# Side-chain swaps in a minibinder against the rice GCN5 bromodomain

The target was the bromodomain of histone acetyltransferase GCN5 from *Oryza sativa* subsp. *japonica*.

Target sequence: TYRQQLTNLMRSLLKNMNEHPDAWPFKEPVDSRDVPDYYDIIKDPIDLKTMSKRVESEQYYVTLEMFVADMKRMFSNAKTYNSPDTIYYKCASRLESFFSNKVASQ

Starting binder: SRRKRRLRALRLPQLRRLYAGLRNLEEFVRRAREDGDADQAAAGEMVYESTRQEVLDILRGMKREAQ

Predicted starting complex, target first:
Amino acid sequence: TYRQQLTNLMRSLLKNMNEHPDAWPFKEPVDSRDVPDYYDIIKDPIDLKTMSKRVESEQYYVTLEMFVADMKRMFSNAKTYNSPDTIYYKCASRLESFFSNKVASQ
Amino acid sequence: SRRKRRLRALRLPQLRRLYAGLRNLEEFVRRAREDGDADQAAAGEMVYESTRQEVLDILRGMKREAQ
């Protein structure tokens, strides 16, 4: 069905993202003990593990556009919190390009 | 505040996060090698080295400020 096809696509995209070496900063929610002011600045956090849980619930993402929006928010959060000269911003930029290419090939 | 002062204030938490990243990348590379995926292993090694250089940059900055 279209719903099964959507879930399988999102699983595949998340697999590709998690297999990318630049994904390491985004695999889990940011730990406030490591980044004390993060949740003061970023009010709508998202990460790959949270997205995986949303995909596997089969009740959150009803369209691909919702999934893409969460992924784009993940990159935007990184570019908002981190300055451009940091490894985190650079990881986000490379991972975003990778994601955009993967989505476009669908 | 100034960018250097902000970075100085956040050094220990930043280092902890970067070291966690290095451990994640070490595991990534090890798994890629076990799977025989040379391209993924090389990609992981490149990101590992870039992340390691970030650690060194922070430590070098701390050494200069301590002088």
């Amino acid at each position: 069905t279209y719903r099964q096809q959507l879930t399988n696509l999102m699983r595949s995209l998340l697999k590709n993202m998690n297999e990318h070496p630049d994904a390491w900063p985004f695999k889990e929610p940011v730990d406030s003990r490591d980044v004390p002011d993060y949740y003061d600045i970023i009010k709508d956090p998202i990460d790959l593990k949270t997205m995986s849980k949303r995909v596997e619930s089969e009740q959150y993402y009803v369209t691909l556009e919702m999934f893409v929006a969460d992924m784009k928010r993940m990159f935007s959060n990184a570019k908002t919190y981190n300055s451009p000269d940091t490894i985190y911003y650079k990881c986000a930029s490379r991972l975003e390009s990778f994601f955009s290419n993967k989505v476009a090939s669908q | 505040s100034r960018r250097k002062r902000r970075l100085r204030a956040l050094r220990l938490p930043q280092l902890r996060r970067l070291y966690a990243g290095l451990r994640n990348l070490e595991e990534f590379v090890r798994r890629a090698r076990e799977d025989g995926d040379a391209d993924q292993a090389a990609a992981g090694e490149m990101v590992y080295e870039s992340t390691r250089q970030e650690v060194l940059d922070i430590l070098r900055g701390m050494k200069r400020e301590a002088q």

All structures and changes in binding were computed, and none was checked by experiment.

## 1. Leucine 25 to glutamine

Leu25, in the binder's first helix, lay against the target's Pro21 and Trp24. The swap was predicted to weaken the interaction, so the starting design remained the incumbent. No reliable pose emerged, but a polar amide probably suited these two rings less well than leucine's hydrocarbon.

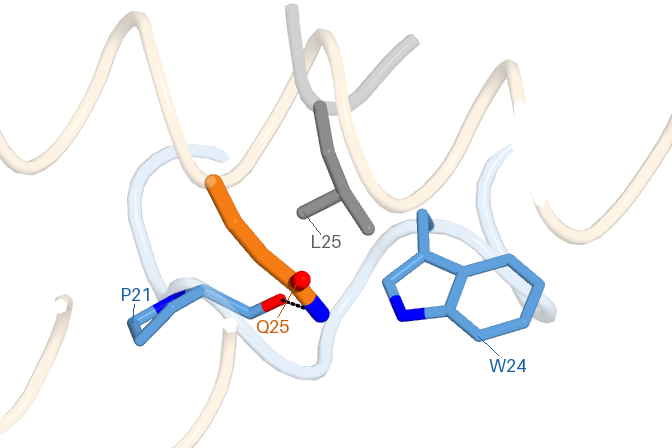
Leucine 25 (gray) to glutamine (orange), with target Pro21 and Trp24 in blue. Dashes in these pictures mark polar contacts in a single prediction; some don't hold up in repeat predictions, and the text doesn't count them.

## 2. Leucine 18 to glutamine

Two turns earlier, the binder's Leu18 touched target Trp24 and Tyr88. With glutamine, the design was expected to bind less tightly. Its placement was uncertain, and the likely cost was a polar group set against aromatic surfaces.

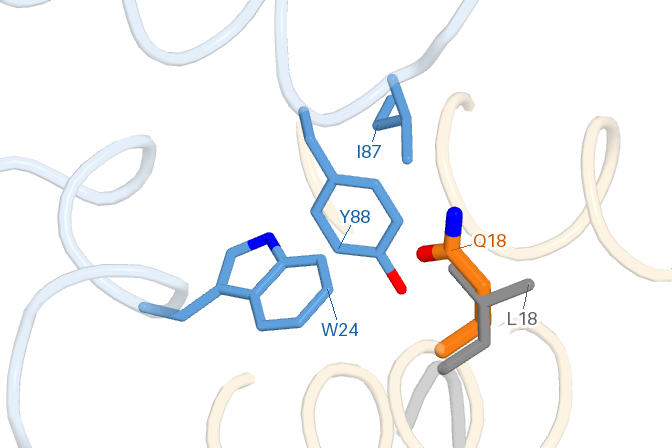
Leucine 18 to glutamine, overlaid on the earlier pose, with target Trp24, Ile87 and Tyr88.

## 3. Arginine 17 to methionine

Arg17, in the binder's first helix, hydrogen-bonded to the backbone of target Pro25 and rested on Tyr88. Predicted recognition deteriorated with methionine. The new contacts could not be assigned, but a flexible chain without the charged, hydrogen-bonding tip was apparently insufficient.

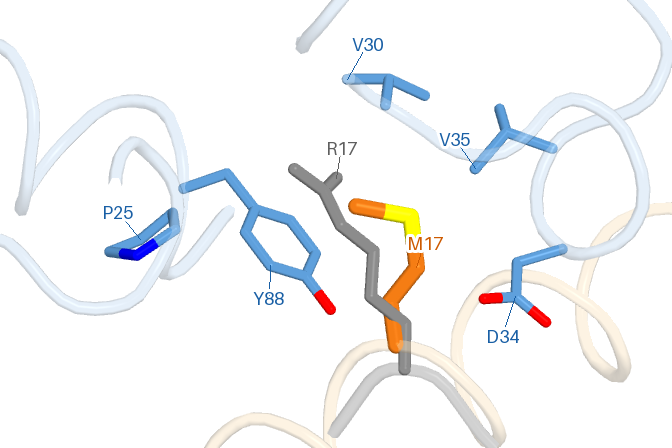
Arginine 17 to methionine, with target Pro25, Asp34, Val35 and Tyr88.

## 4. Arginine 17 to tryptophan

Tryptophan next replaced the same arginine beside target Pro25 and Tyr88. In the model, the target was engaged less well than by the incumbent. No clear pose followed; the rigid indole, although a hydrogen-bond donor, may have lacked arginine's reach and charge.

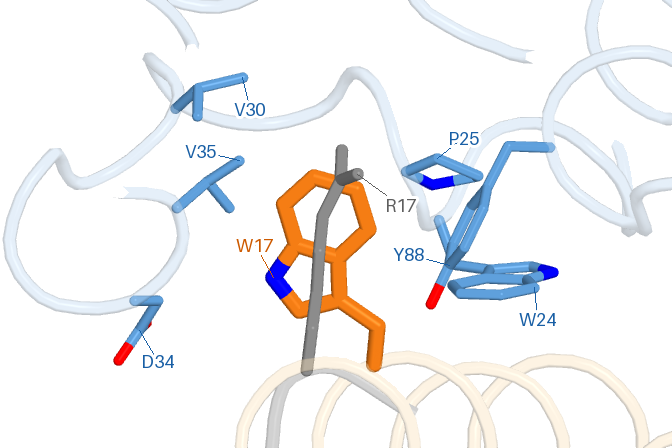
Arginine 17 to tryptophan, with target Trp24, Pro25, Val35 and Tyr88.

## 5. Glycine 61 to leucine

Gly61, in the binder's second helix, had no lasting contact with the target. Leucine appeared highly beneficial to predicted binding, and this design became the incumbent. The contacts did not explain the gain: Leu61 had no steady target partner either, and binder Arg17 lost its hydrogen bond to target Pro25. Leucine favors helices far more than glycine does, so it may have steadied the binder's fold.

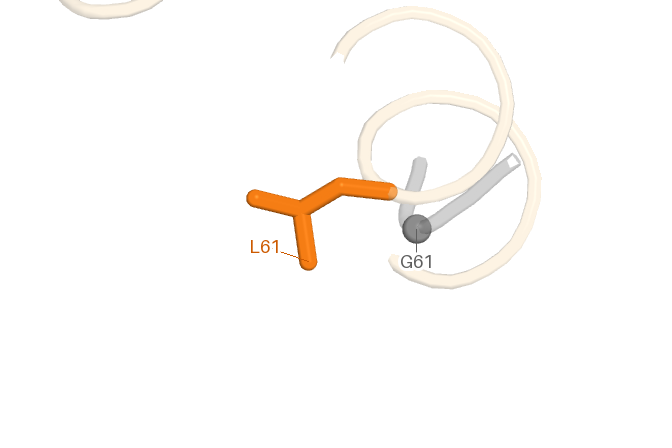
Glycine 61 to leucine, with no target residue near enough to draw.

## 6. Threonine 51 to serine

In the incumbent's second helix, Thr51 met target Ile87. Serine greatly weakened the computed interaction. The pose was unresolved, but the swap removed a methyl group, suggesting that this position needed nonpolar bulk.

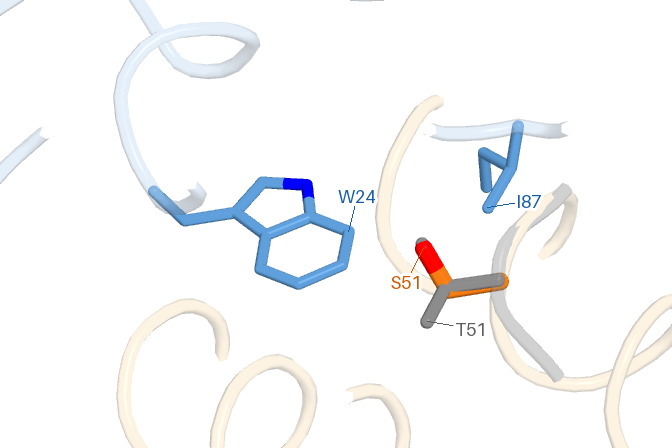
Threonine 51 to serine, with target Trp24 and Ile87.

## 7. Leucine 25 to valine

The binder's Leu25 still covered target Pro21 and Trp24. With valine, the design was expected to bind much less tightly. It could not be placed reliably. Valine is nonpolar but shorter and less comfortable in a helix, so the position probably required leucine's shape as well as its hydrophobicity.

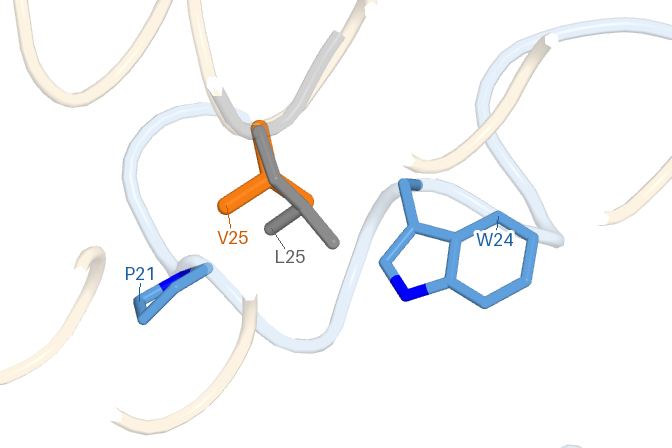
Leucine 25 to valine, with target Pro21 and Trp24.

## 8. Alanine 43 to glutamine

Ala43, in the binder's second helix, only grazed target Pro21. Predicted recognition continued essentially unaltered with glutamine, and alanine was retained. Gln43 hydrogen-bonded to target His20 and leaned on Pro21, but the cost of desolvating and ordering the side chain may have cancelled any benefit.

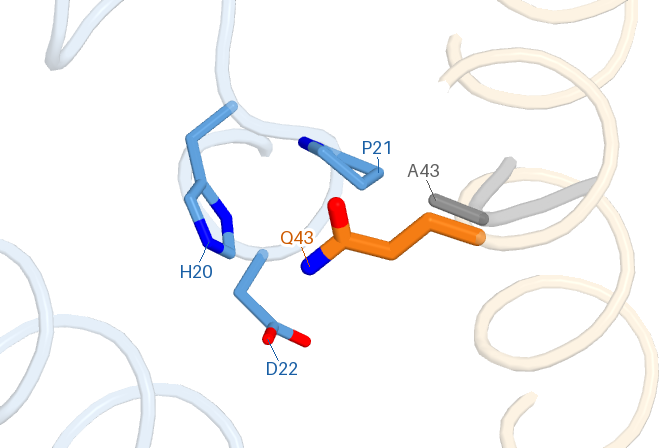
Alanine 43 to glutamine, with target His20, Pro21 and Asp22.

## 9. Proline 13 to arginine

Pro13, in the binder's first helix, touched Asp34 in a target loop. With arginine in place, the target was predicted to be engaged better, making this design the incumbent. Arg13 contacted both Asp34 and Pro36 of that loop. Longer reach, positive charge near an acid and removal of a helix-disrupting proline could each have helped, although Arg13 showed no salt bridge.

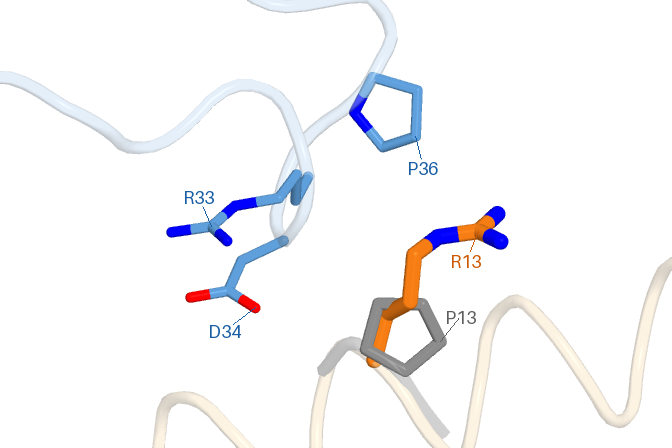
Proline 13 to arginine, with target Arg33, Asp34 and Pro36.

## 10. Arginine 17 to phenylalanine

The binder's Arg17 now lay along target Val35 and Tyr88. Phenylalanine appeared severely detrimental to modelled binding. It gave no trustworthy pose. As with methionine and tryptophan, hydrophobic surface seemed a poor substitute for a long cationic side chain, even with the hydrogen bond to target Pro25 already gone.

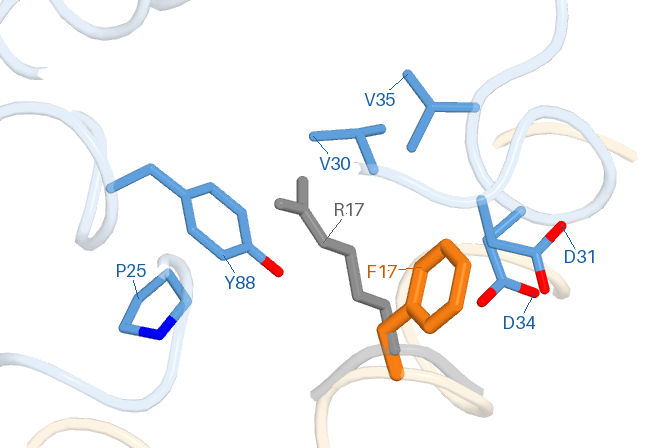
Arginine 17 to phenylalanine, overlaid on the earlier pose, with target Pro25, Asp34, Val35 and Tyr88.

## 11. Glutamate 54 to arginine

Glu54, in the binder's second helix, brushed target Ile87. Arginine sharply weakened the predicted interaction. Its contacts were undetermined, and so faint an original contact explained little. The added bulk or reversed charge may have been poorly accommodated.

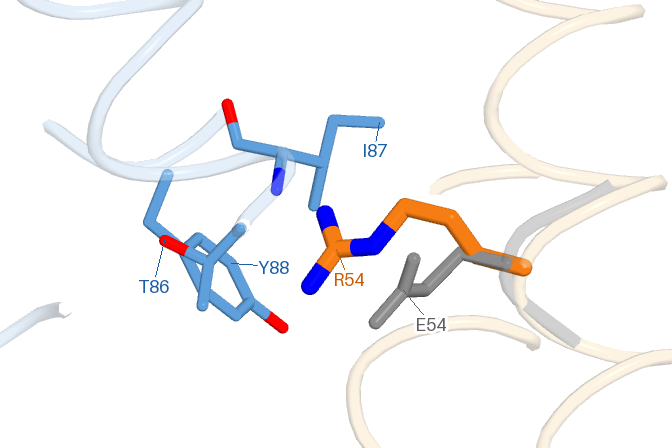
Glutamate 54 to arginine, overlaid on the earlier pose, with target Thr86, Ile87 and Tyr88.

## 12. Arginine 13 to tyrosine

The incumbent's Arg13 spanned target Asp34 and Pro36. With tyrosine, much looser binding was expected. The pose was uncertain, but the result suggested that arginine's charge or flexibility mattered beyond the mere removal of proline.

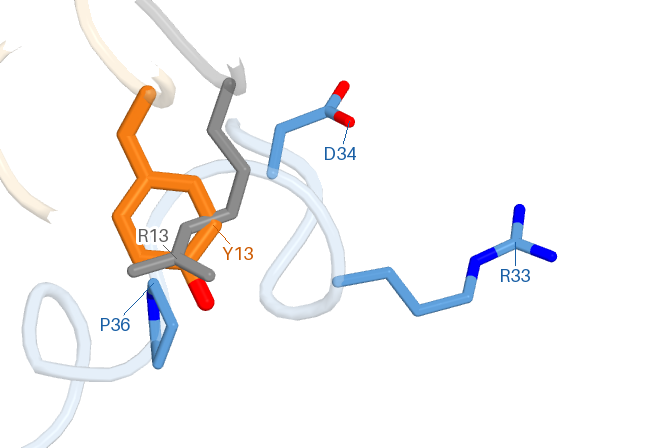
Arginine 13 to tyrosine, with target Arg33, Asp34 and Pro36.

## 13. Glycine 44 to tryptophan

Gly44, in the binder's second helix, scarcely reached target Pro21. Computed recognition deteriorated greatly with tryptophan. The indole met target Pro21, Trp24 and Lys27, but the binder shifted: its Arg13 left target Asp34 and Pro36, and its Arg16 lost a salt bridge to that aspartate. The large ring probably levered the binder away from the loop.

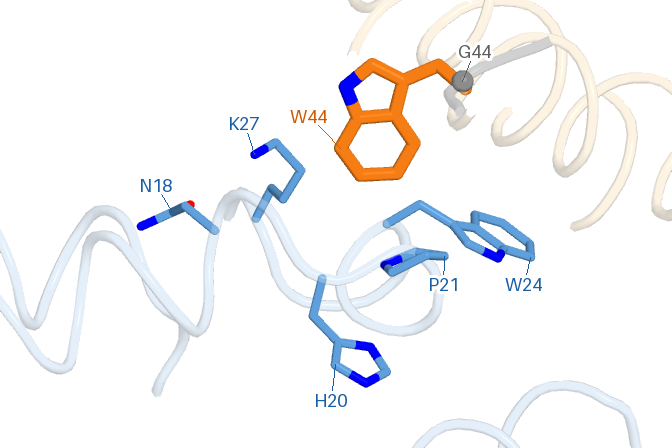
Glycine 44 to tryptophan, the old binder overlaid on the new pose, with target Pro21, Trp24 and Lys27.

## 14. Glutamate 54 to aspartate

This swap shortened the binder's Glu54, which lightly touched target Ile87, by one methylene. The target was predicted to be engaged far worse than by the incumbent. No dependable pose emerged. Charge alone seemed insufficient, and aspartate's low helix propensity was a plausible cause.

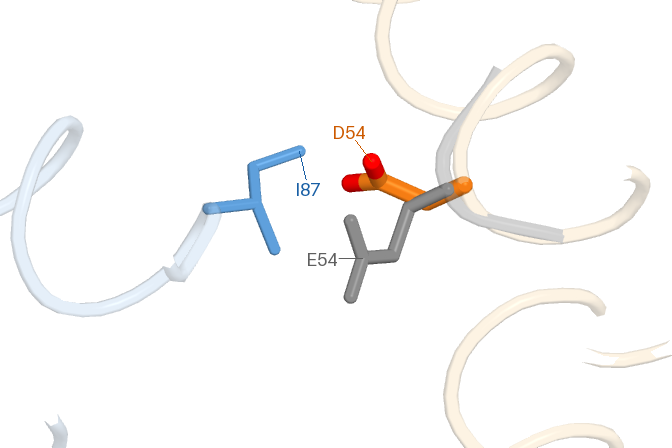
Glutamate 54 to aspartate, overlaid on the earlier pose, with target Ile87.

## 15. Serine 50 to glutamate

Ser50, in the binder's second helix, made marginal contact with target Ile87. Glutamate appeared beneficial to predicted binding and was carried into the incumbent. Glu50 lay against target Ile87 and formed a salt bridge with Arg94, probably matching a nonpolar stem and a charged tip to neighboring patches of one target helix.

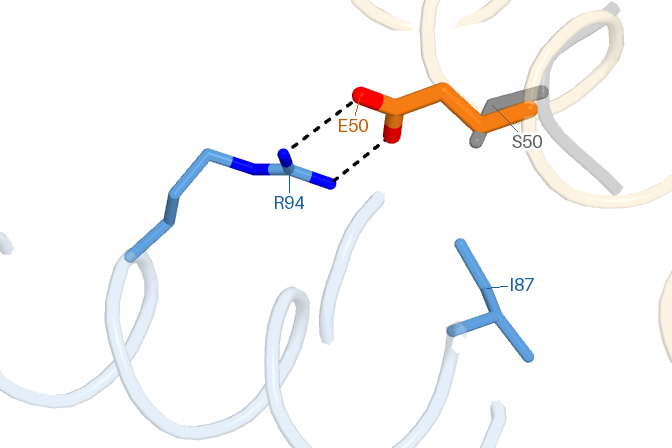
Serine 50 to glutamate, with target Ile87 and Arg94.

## 16. Threonine 51 to isoleucine

The binder's Thr51 now only skimmed target Trp24 and Ile87. Isoleucine left the computed interaction about the same and was not kept. Ile51 packed against both, while binder Arg17 and Asn24 gained contacts with target Asp34 and Lys27, respectively. Binder Glu54, however, lost its hold on target Thr86 and Ile87, so gains and losses may have balanced.

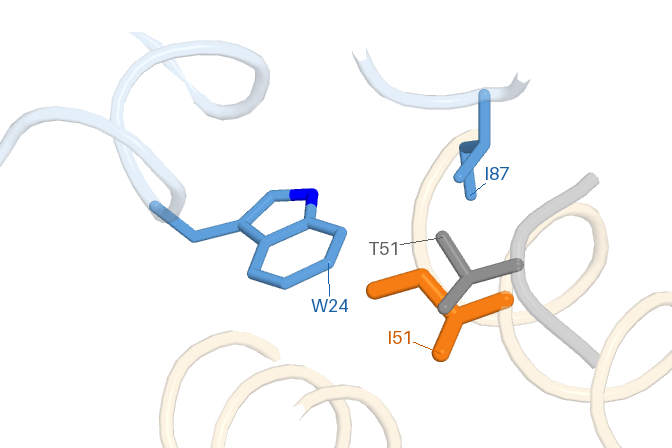
Threonine 51 to isoleucine, with target Trp24 and Ile87.

## 17. Glycine 21 to leucine

Gly21, in the binder's first helix, sat just within reach of target Trp24. With leucine, the design was expected to bind far less tightly. Its position was unresolved, but glycine had probably left room for the target's indole that leucine took away.

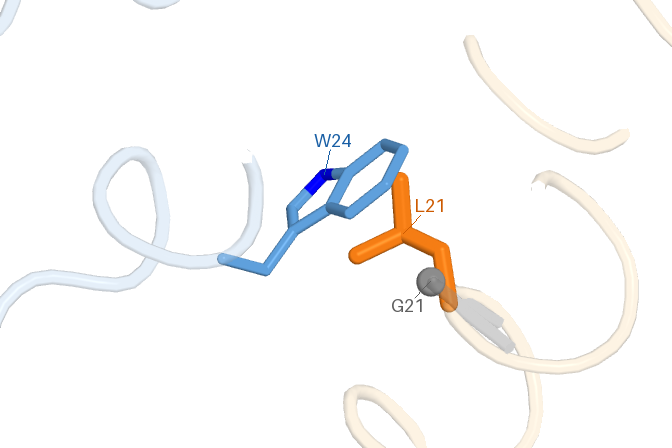
Glycine 21 to leucine, overlaid on the earlier pose, with target Trp24.

## 18. Glutamate 54 to serine

The incumbent's Glu54 now contacted target Thr86 and Ile87 and hydrogen-bonded to the latter's backbone. Predicted recognition was about unchanged with serine, and glutamate stayed. Ser54 merely grazed target Ile87, implying that those contacts were dispensable. Arginine and aspartate may therefore have brought penalties of their own, although both were tried before binder Glu50 was present.

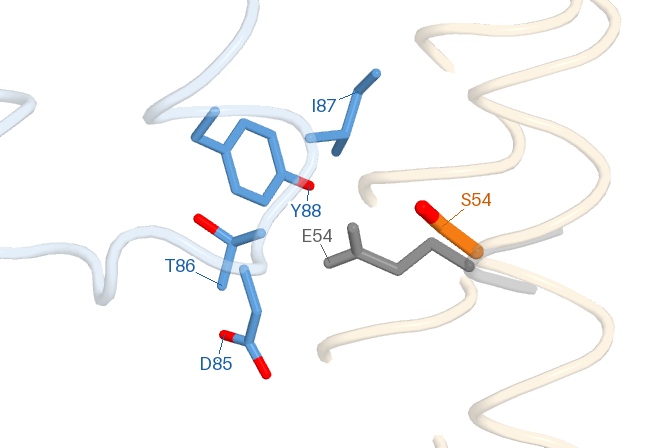
Glutamate 54 to serine, with target Asp85, Thr86, Ile87 and Tyr88.

## 19. Leucine 18 to alanine

The binder's Leu18 rested against target Tyr88. With alanine in place, modelled engagement was far worse than the incumbent's. Ala18 hardly reached the ring, and binder Glu54 lost its contact with target Thr86 and its hydrogen bond to Ile87. Taken with the glutamine swap here, this suggested a need for a large nonpolar side chain.

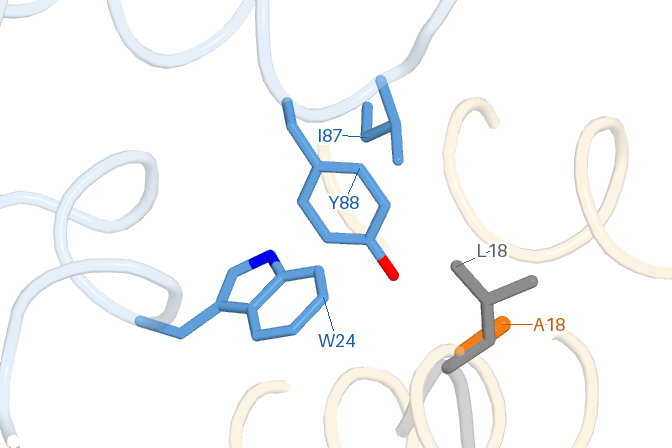
Leucine 18 to alanine, with target Trp24, Ile87 and Tyr88.

## What the predictions favored

Design 15 was the best overall and was predicted to bind far better than the start. It combined glycine 61 to leucine, proline 13 to arginine and serine 50 to glutamate.

Final binder: SRRKRRLRALRLRQLRRLYAGLRNLEEFVRRAREDGDADQAAAGEMVYEETRQEVLDILRLMKREAQ

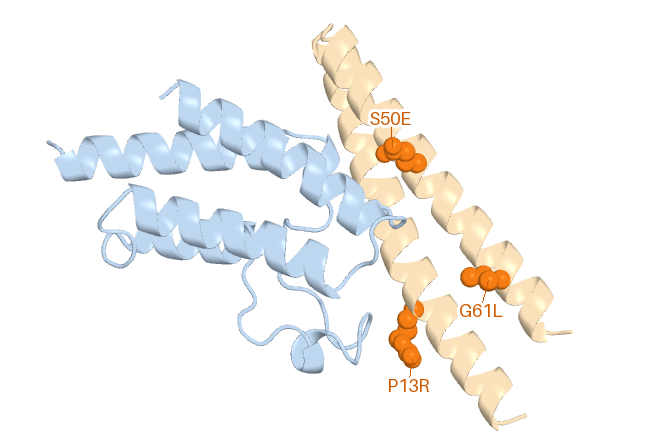
The final complex, with the target pale blue, the binder pale orange and side chains differing from the start as orange spheres.

The predictions favored a nonpolar center, with binder Leu25 on target Pro21 and Trp24, and binder Leu18 on target Tyr88. Around it, they favored binder arginines at 13 and 17, facing the target loop from Asp34 to Pro36, and a glutamate at 50 to pair with target Arg94. Away from the interface, leucine was much preferred to glycine at 61. Binder Arg16, Asn24, Phe28, Gln40 and Val47 also made contacts but were never varied.

Binder position 51 accepted threonine or isoleucine, 54 glutamate or serine, and 43 alanine or glutamine. The predictions disfavored smaller or polar replacements for leucines 18 and 25, hydrophobic or aromatic replacements for arginines 13 and 17, serine at 51, arginine or aspartate at 54, and bulky side chains in place of glycines 21 and 44.